Minibinder variants against a Verrucomicrobiaceae zinc-finger protein

The target was a transcription factor zinc-finger domain-containing protein from Verrucomicrobiaceae.

Target sequence: MKVSTHTCPVCGFDQLKEAPRSKSGSASFEICPACGFQFGVSDDDDGLTYDEWREDWITRGMEWSSRGIKTPRGWKPEALLKSVLKKKK

Starting binder sequence: SLEERKQRAIKRANRRINKRLEELYDEGRNSDEEILREASKIMQEEVAKENFSEEDILDVADVVAEVYLETYYGVPFEEVMRAFKEYQREYGQ

A model of the two together, with the target as the first chain:
């Protein structure tokens, strides 16, 4: 079975199981284990943008969010974040 | 529509499960057994609000198990579905 991975547009974590939005615009409801953004809830229900969540997460120290999944060895949030911010520029 | 009802049930379940599991972790009561029981209870309660068929209930549970419990809390999909189906048989009557 092929395992597709997707990059979190908030923090750059690259092992999301689903795209945040399908081609039709439907949310995945996945919670990024790194930054904690939940697609379809944090944005649609709570009204936060990716940028707003990212700024808060950075201010809190870019901590690994999930309590059920161990922080991956070799996870480098600063490097992944640079990749996300580079695409914005 | 049926898809809108499914999406609402998924969203409500995910939000409640996240709140409940974070409480369990805060209290040190995050065993697999407690996580599976509380998630199954919440899923049952939320799907019951919509008068879904059994097939549609399982469609909602598939999404909650895969994209939320497995991907964020690391609970294996098959364990979630097994626990939920058992919960349904025992308490869903």
């Amino acid at each position: 079975m092929k395992v597709s991975t997707h990059t979190c547009p908030v923090c750059g974590f690259d092992q999301l199981k689903e795209a945040p939005r399908s081609k039709s615009g439907s949310a995945s409801f996945e919670i990024c284990p790194a930054c904690g953004f939940q697609f379809g809830v944090s944005d649609d229900d709570d009204g936060l943008t990716y940028d707003e969540w990212r700024e808060d997460w950075i201010t809190r120290g870019m901590e690994w969010s999930s309590r059920g999944i161990k922080t991956p060895r070799g996870w480098k949030p600063e490097a992944l974040l640079k990749s996300v911010l580079k695409k914005k520029k | 529509s049926l898809e809108e009802r499914k999406q609402r049930a998924i969203k409500r379940a995910n939000r409640r499960i996240n709140k409940r599991l974070e409480e369990l972790y805060d209290e040190g009561r995050n065993s697999d057994e407690e996580i599976l029981r509380e998630a199954s209870k919440i899923m049952q309660e939320e799907v019951a609000k919509e008068n879904f068929s059994e097939e549609d209930i399982l469609d909602v549970a598939d999404v909650v198990a895969e994209v939320y419990l497995e991907t964020y809390y690391g609970v294996p999909f098959e364990e979630v579905m097994r626990a939920f189906k058992e919960y349904q048989r025992e308490y869903g009557q």

All structures and effects were determined by computation, not by experiment.

(1) According to the prediction, the E66Y+Y68Q variant bound the target better than the starting binder. In binder helix 3, E66 had formed a salt bridge with target K17 but lay near the like charge of target E18, whereas tyrosine packed against both. Q68 kept little of the contact Y68 had made with target I31, and binder E70 and T71 lost contacts with target K17 and E30, respectively. Relief of charge repulsion may have outweighed these losses, although neither mutation was tested alone. This candidate became the template, the design on which further mutations were made.

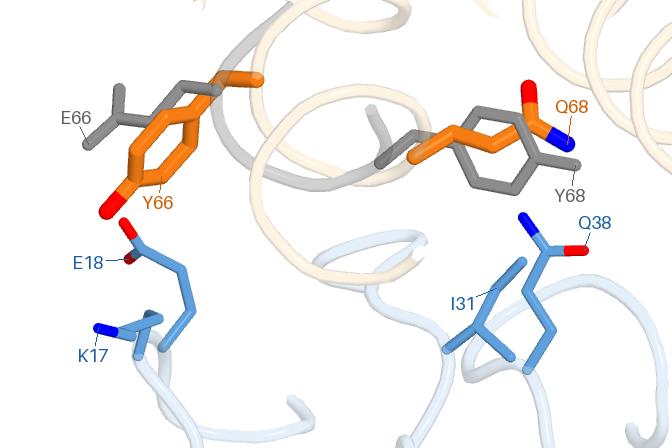
E66Y+Y68Q, with old side chains in gray, new ones in orange, and target K17, E18, I31 and Q38 in blue. Each close-up shows one of several predicted models, with close polar atoms joined by dashes; the description keeps to bonds found in a majority of the models.

(2) In the Y73F variant, predicted recognition of the target was intact. Either ring at this helix 3 position only grazed target G68 and I69, which suggested that the tyrosine hydroxyl contributed little to the interface. The template was left as it was.

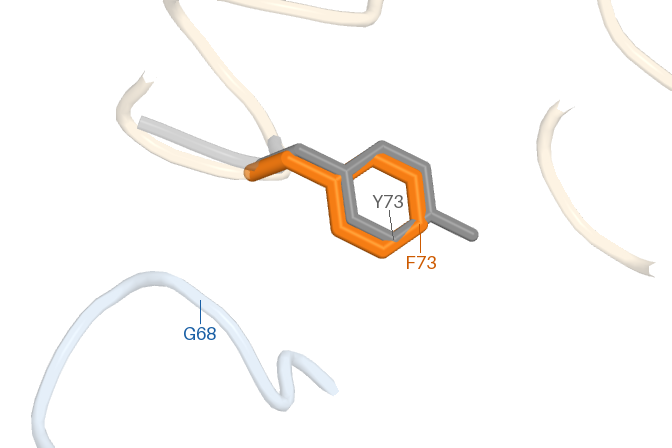
Binder mutation Y73F beside target G68.

(3) When E22M+Y25E was introduced, computed binding fell sharply. Both helix 1 residues had engaged target R67, E22 through a salt bridge and Y25 through packing. The candidate could not be placed reliably on the target, so its new contacts were unknown. Removing a charge partner and an aromatic surface together plausibly left the arginine poorly held, and neither mutation was kept.

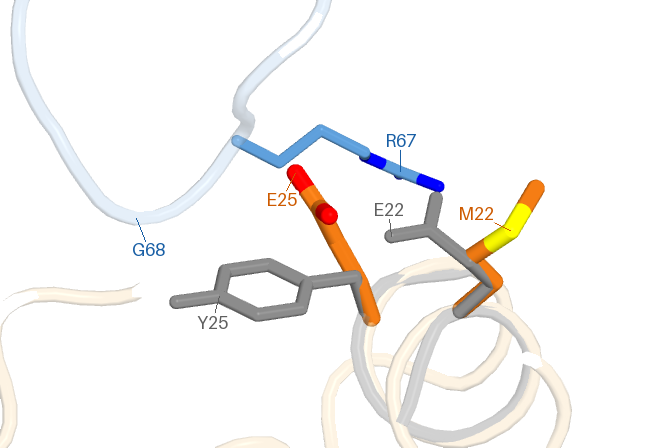
E22M+Y25E laid onto the template's pose, with target R67 and G68.

(4) The Y72F variant was predicted to bind about as well as the template. In helix 3, Y72 had packed against target I31, C32, P33 and S66 and formed hydrogen bonds with target S65. Phenylalanine gave up the bonds to S65 but preserved the packing and the hydrogen bond from its own backbone to S66. Binder R15 also lost its salt bridge with target D45. The ring appeared to matter more than the hydroxyl, and the template retained Y72.

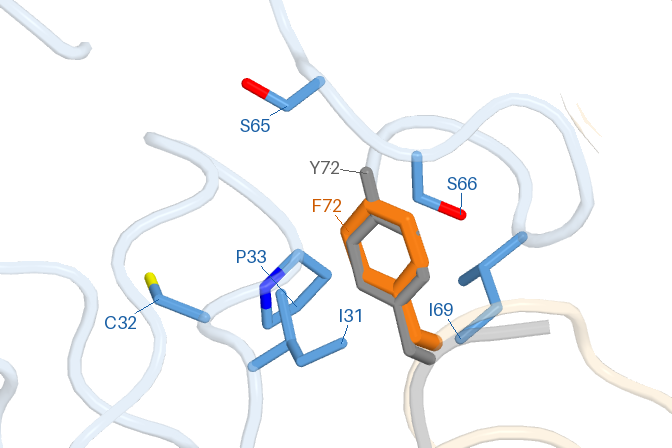
Y72F among target I31, C32, P33, S65, S66 and I69.

(5) With R15W, modelled recognition of the target was essentially unchanged. The helix 1 arginine had formed salt bridges with target D45 and D46, while tryptophan found no lasting contact. Elsewhere, the backbone of binder E22 gained a hydrogen bond to target R67, and binder V67 gained packing against target E30. Either the salt bridges were worth little or these gains offset their loss. The mutation was not adopted.

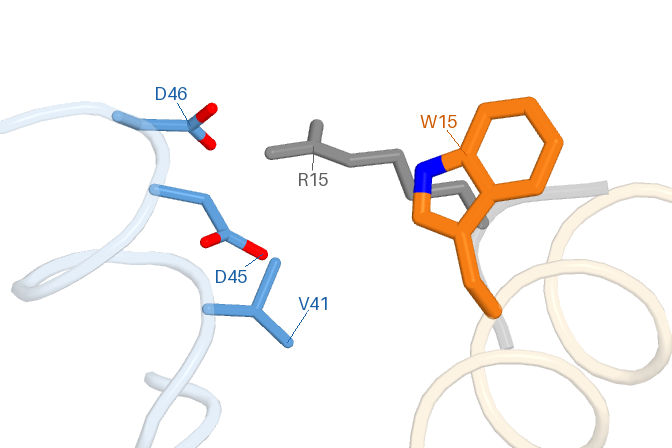
R15W with target V41, D45 and D46.

(6) On making I10T+Y25S, expected binding went down steeply. In helix 1, I10 had rested against target F29 and Y25 against target R67. Small polar side chains would offer less packing surface at both sites, but no dependable model of the complex emerged to confirm this. The loss could not be assigned to either mutation, and both were dropped.

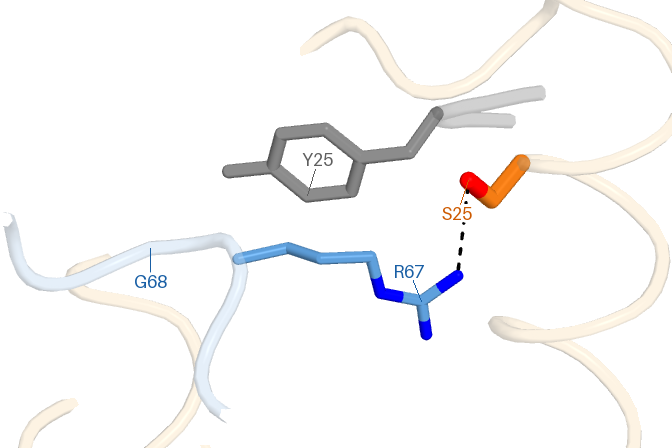
The Y25S mutation near target R67 and G68.

(7) By the prediction, A13S+E22N bound the target much as the template did. Neither alanine nor serine at binder position 13 made a persistent target contact. Further along helix 1, N22 replaced the salt bridge to target R67 with only a glancing contact. That charge pair therefore seemed dispensable, at least with binder Y25 and D26 still present. The template did not change.

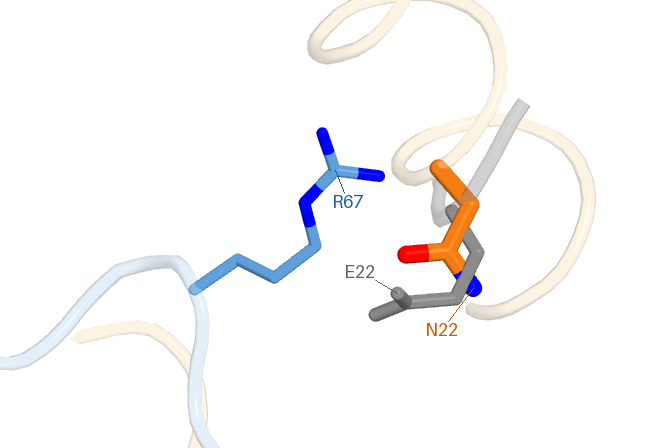
The E22N mutation beside target R67.

(8) In the Y66W variant, computed recognition stayed at about the template's level. The helix 3 tyrosine had packed against target K17 and E18; tryptophan still lay against K17 and formed a hydrogen bond with E18. Either aromatic residue apparently suited this pair of long, charged side chains, and Y66 was retained.

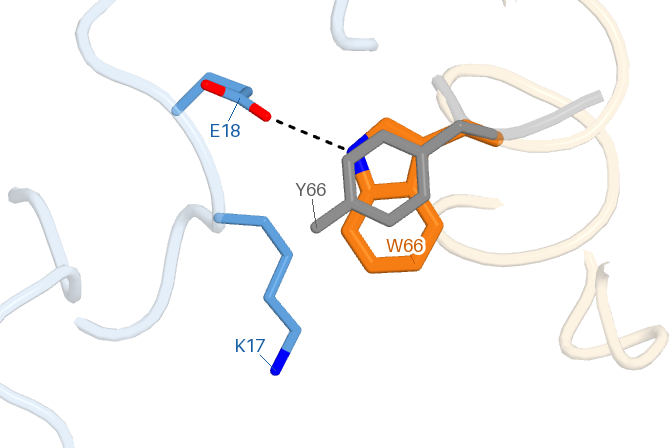
Y66W with target K17 and E18.

(9) When N14V was made, predicted binding rose markedly. The helix 1 asparagine had only brushed target F29 and Q38, and valine made similarly faint contact with target Q38 and V41. The backbone of binder E22 gained a hydrogen bond to target R67, and binder V67 packed against target E30, but both contacts had also appeared with R15W without benefit. The contacts thus did not explain the size of the gain. Possibly a small nonpolar group was easier to shield from water here than an amide. This candidate became the template.

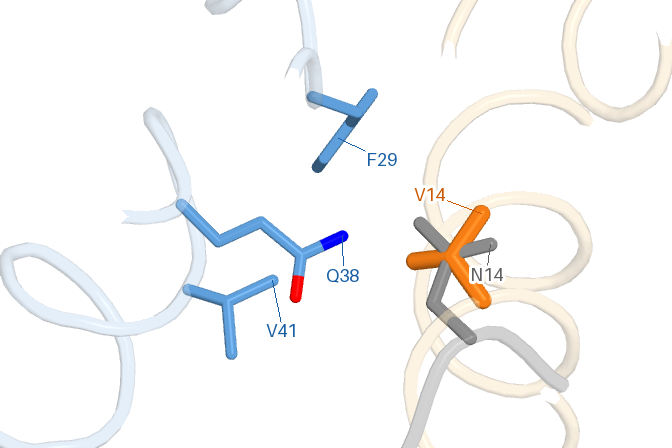
N14V with target F29, Q38 and V41.

(10) The Q7L+R15H variant was predicted to bind far worse than the new template. In helix 1, L7 packed against target F29, which glutamine had hardly reached. H15 lost the arginine's packing against target V41 and its salt bridges with target D45 and D46. Those losses were a possible cause, but R15W had been tolerated in the earlier template, so a cost from leucine could not be excluded. The pair was discarded.

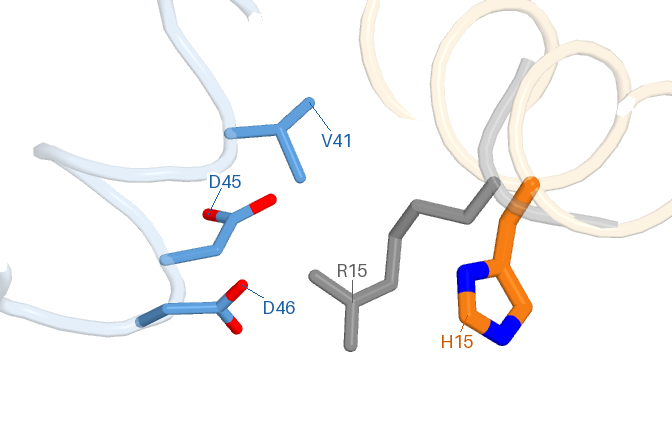
The R15H mutation with target V41, D45 and D46.

(11) In the G74F variant, modelled recognition was poorer. This binder loop glycine had made marginal contact with target G68 and I69. Phenylalanine packed against I69, and binder Q68 gained packing against target I31, so the contacts did not account for the decline. The loop may need a backbone conformation that glycine adopts more easily. G74 was kept.

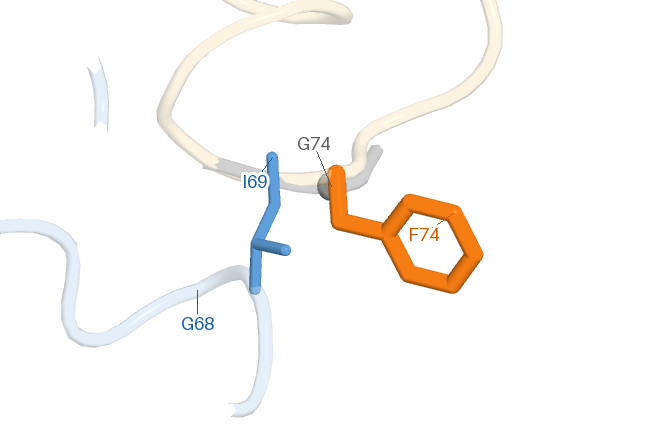
G74F beside target G68 and I69.

(12) With Q68N+Y72H in the binder, computed binding went down. At position 68 of helix 3, either amide only skimmed target I31 and Q38. H72 still packed against target I31 and S66, but lost the tyrosine's contacts with target C32, P33 and S65. Since Y72F had tolerated losing the hydrogen bonds to S65, reduced packing by the smaller, more polar ring was the likelier explanation, although Y72H was not tested alone. Neither mutation was carried forward.

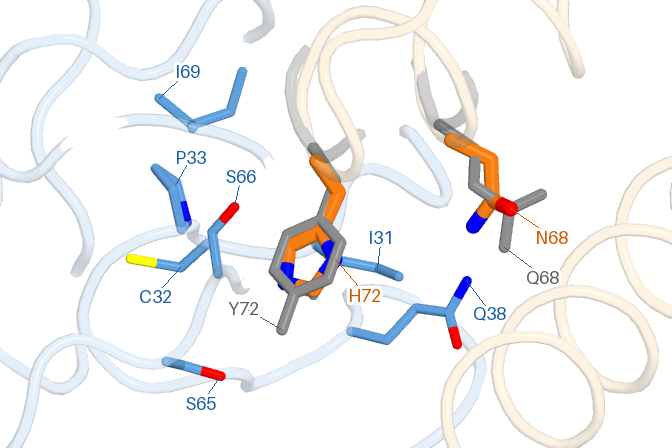
Q68N+Y72H with target I31, C32, P33, Q38, S65 and S66.

(13) According to the prediction, T71R bound the target less well than the template. Like the threonine in helix 3, arginine packed against target K17, and it added a salt bridge with target E30 and a hydrogen bond to the backbone of target Q15. However, binder Y66 lost its packing against target K17 and E18, and binder Y72 no longer packed against target C32. The long side chain seemed to gain polar contacts at the expense of the aromatic residues on either side. T71 remained in the template.

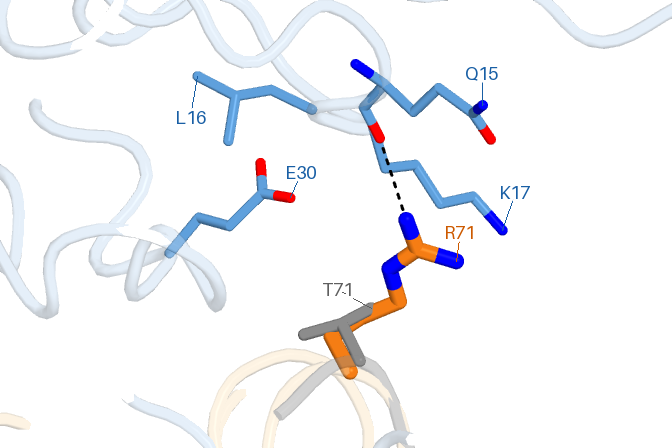
T71R with target Q15, L16, K17 and E30.

(14) In the Y72N+G74Q variant, predicted recognition was much poorer. N72 formed hydrogen bonds to the backbone of target F29 and I31 and lay against target E30 and I31, abandoning the tyrosine's contacts with target C32, P33, S65 and S66. In the loop, Q74 packed against target I69. Binder Q68 gained a hydrogen bond to target Q38, but binder K11, E22 and Y66 each lost a contact. The new polar bonds apparently could not replace the ring, though losing the glycine may also have contributed. The candidate was set aside.

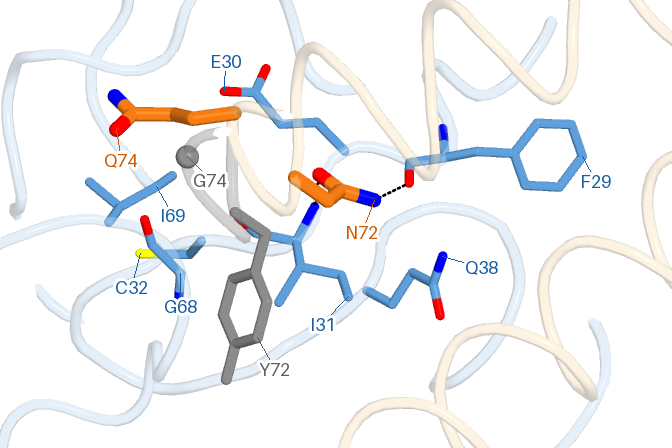
Y72N+G74Q with target F29, E30, I31, C32, Q38, G68 and I69.

(15) When Y72R was made alone, expected binding dropped sharply. Arginine still packed against target I31 and formed backbone-to-backbone hydrogen bonds with target R67 and G68, but no longer covered target C32, P33 and S66. Binder Q68, T71 and Y73 gained contacts while helix 1 lost several, including the salt bridge from binder D26 to target R67. This candidate isolated position 72 and suggested that a flexible, charged chain could not stand in for an aromatic ring on this largely nonpolar patch. Y72 was retained.

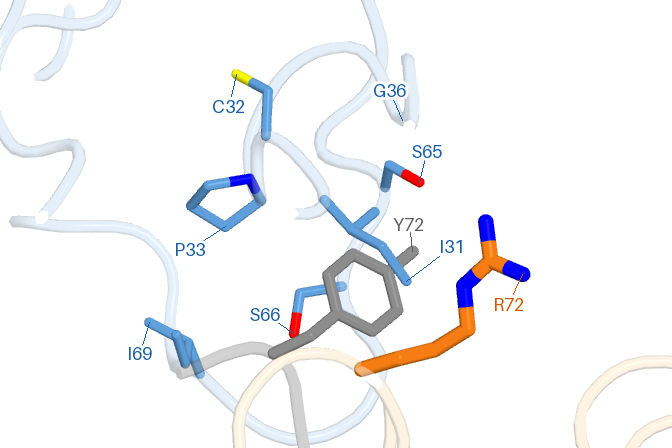
Y72R among target I31, C32, P33, S65, S66 and I69.

(16) The D26S variant was predicted to bind more weakly than the template. The helix 1 aspartate had formed a salt bridge with target R67, which serine scarcely reached, and the hydrogen bond from the backbone of binder E22 to that arginine also disappeared. A negative charge appeared more useful at position 26 than it had been at position 22. The template kept D26.

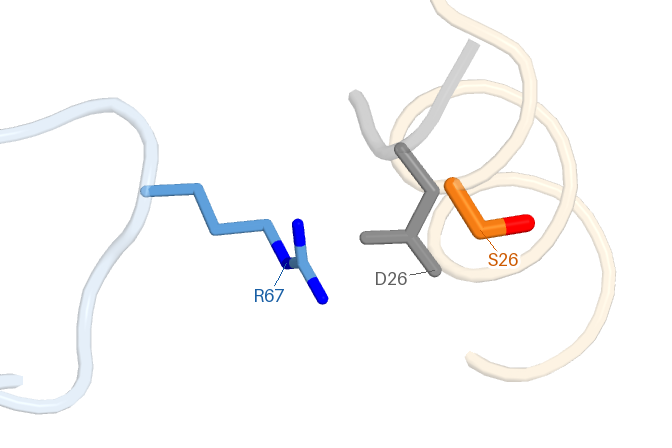
D26S beside target R67.

(17) In the V67I variant, computed recognition of the target was better. The helix 3 valine had packed against target F29 and E30, whereas isoleucine packed against target E18 and E30. Binder Y66 gave up its own contact with E18. The extra carbon may have improved the fit against the aliphatic parts of the two glutamates without adding a charge. This candidate became the template.

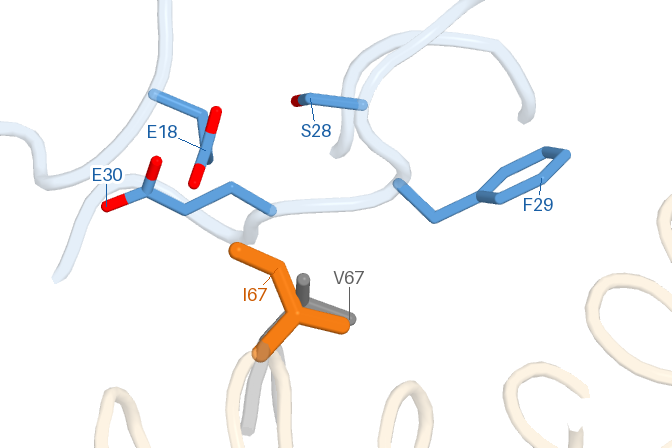
V67I with target E18, S28, F29 and E30.

(18) On making D26I+I67V, modelled binding fell a long way. I26 could not form the salt bridge with target R67, and V67 packed against target F29 in place of E18 and E30. Binder N18, E22 and T71 also lost contacts with target I31, R67 and E30, respectively. The candidate undid the preceding gain and removed the same charge as D26S, so both mutations probably contributed. Neither was kept.

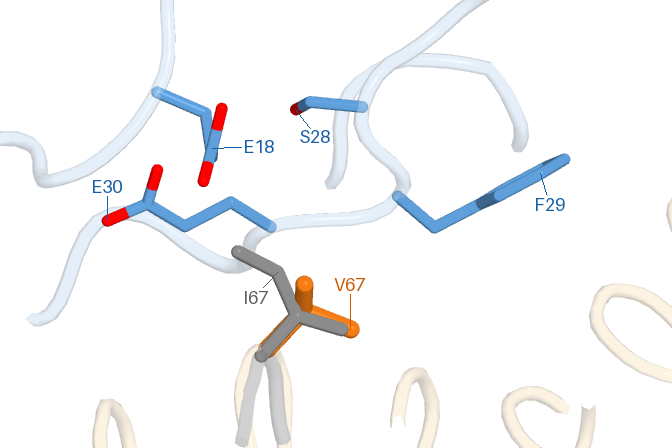
The I67V mutation with target E18, S28, F29 and E30.

(19) By the prediction, Y25T+E70W bound far worse than the template. Y25 in helix 1 had packed against target R67, while E70 in helix 3 had only grazed target I69. The variant's placement was too uncertain to assign new contacts. Every candidate lacking Y25 had behaved this way, which pointed to the tyrosine, although it was never mutated alone and the bulky tryptophan may have added a cost. The template was unchanged.

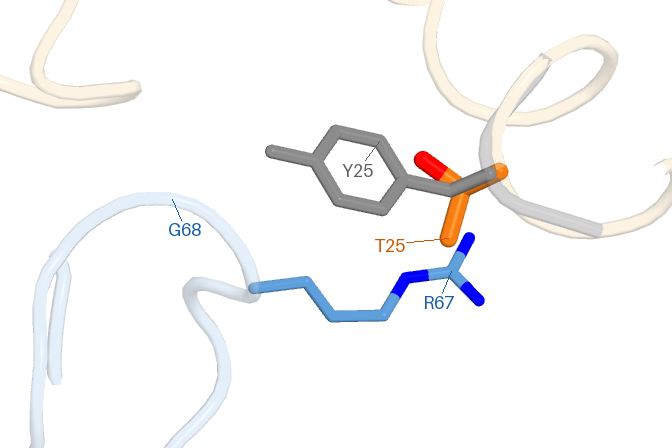
The Y25T mutation laid onto the template's pose, with target R67 and G68.

The best design overall was candidate 17, which carried N14V+E66Y+V67I+Y68Q. It was predicted to bind far better than the starting binder, and its interface was modelled with confidence.

Final binder sequence: SLEERKQRAIKRAVRRINKRLEELYDEGRNSDEEILREASKIMQEEVAKENFSEEDILDVADVVAYIQLETYYGVPFEEVMRAFKEYQREYGQ

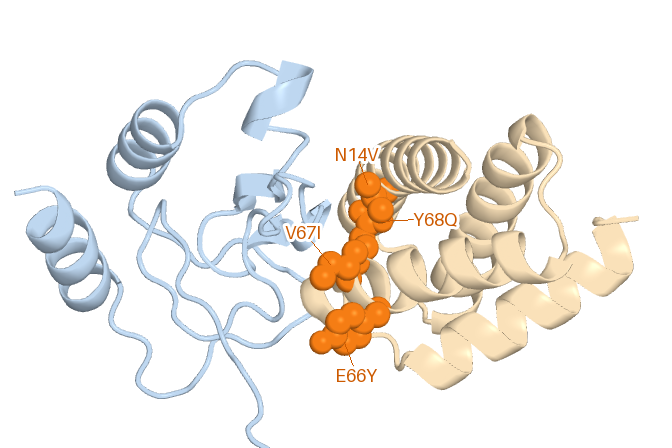
The whole final complex, with the target in pale blue, the binder in pale orange and side chains that differ from the start as orange spheres.

Taken together, the predictions favored a binder that held this target with two helices. On helix 3, position 72 called for tyrosine or phenylalanine to cover target I31, C32, P33 and S66. An aromatic residue at position 66 suited target K17, isoleucine at position 67 suited target E18 and E30, and a compact threonine at position 71 fitted against target K17 and E30.

On helix 1, the predictions favored tyrosine at position 25 and a negative charge at position 26, both directed at target R67, with the charge at position 22 appearing optional. Small, nonpolar valine was strongly preferred to asparagine at position 14, and in the final model it joined binder I10 and K11 around target F29. Binder N18 lay against target I31, and binder K11 and R15 met the acidic target patch of D45 and D46, although the evidence that R15 was needed was mixed.

The changes to avoid, on these predictions, were small polar or charged residues at position 72, arginine at position 71, a bulky replacement for G74, and removal of D26 or, probably, Y25. Added hydrogen bonds and salt bridges did not improve computed binding where they came at the cost of the packing around binder Y72.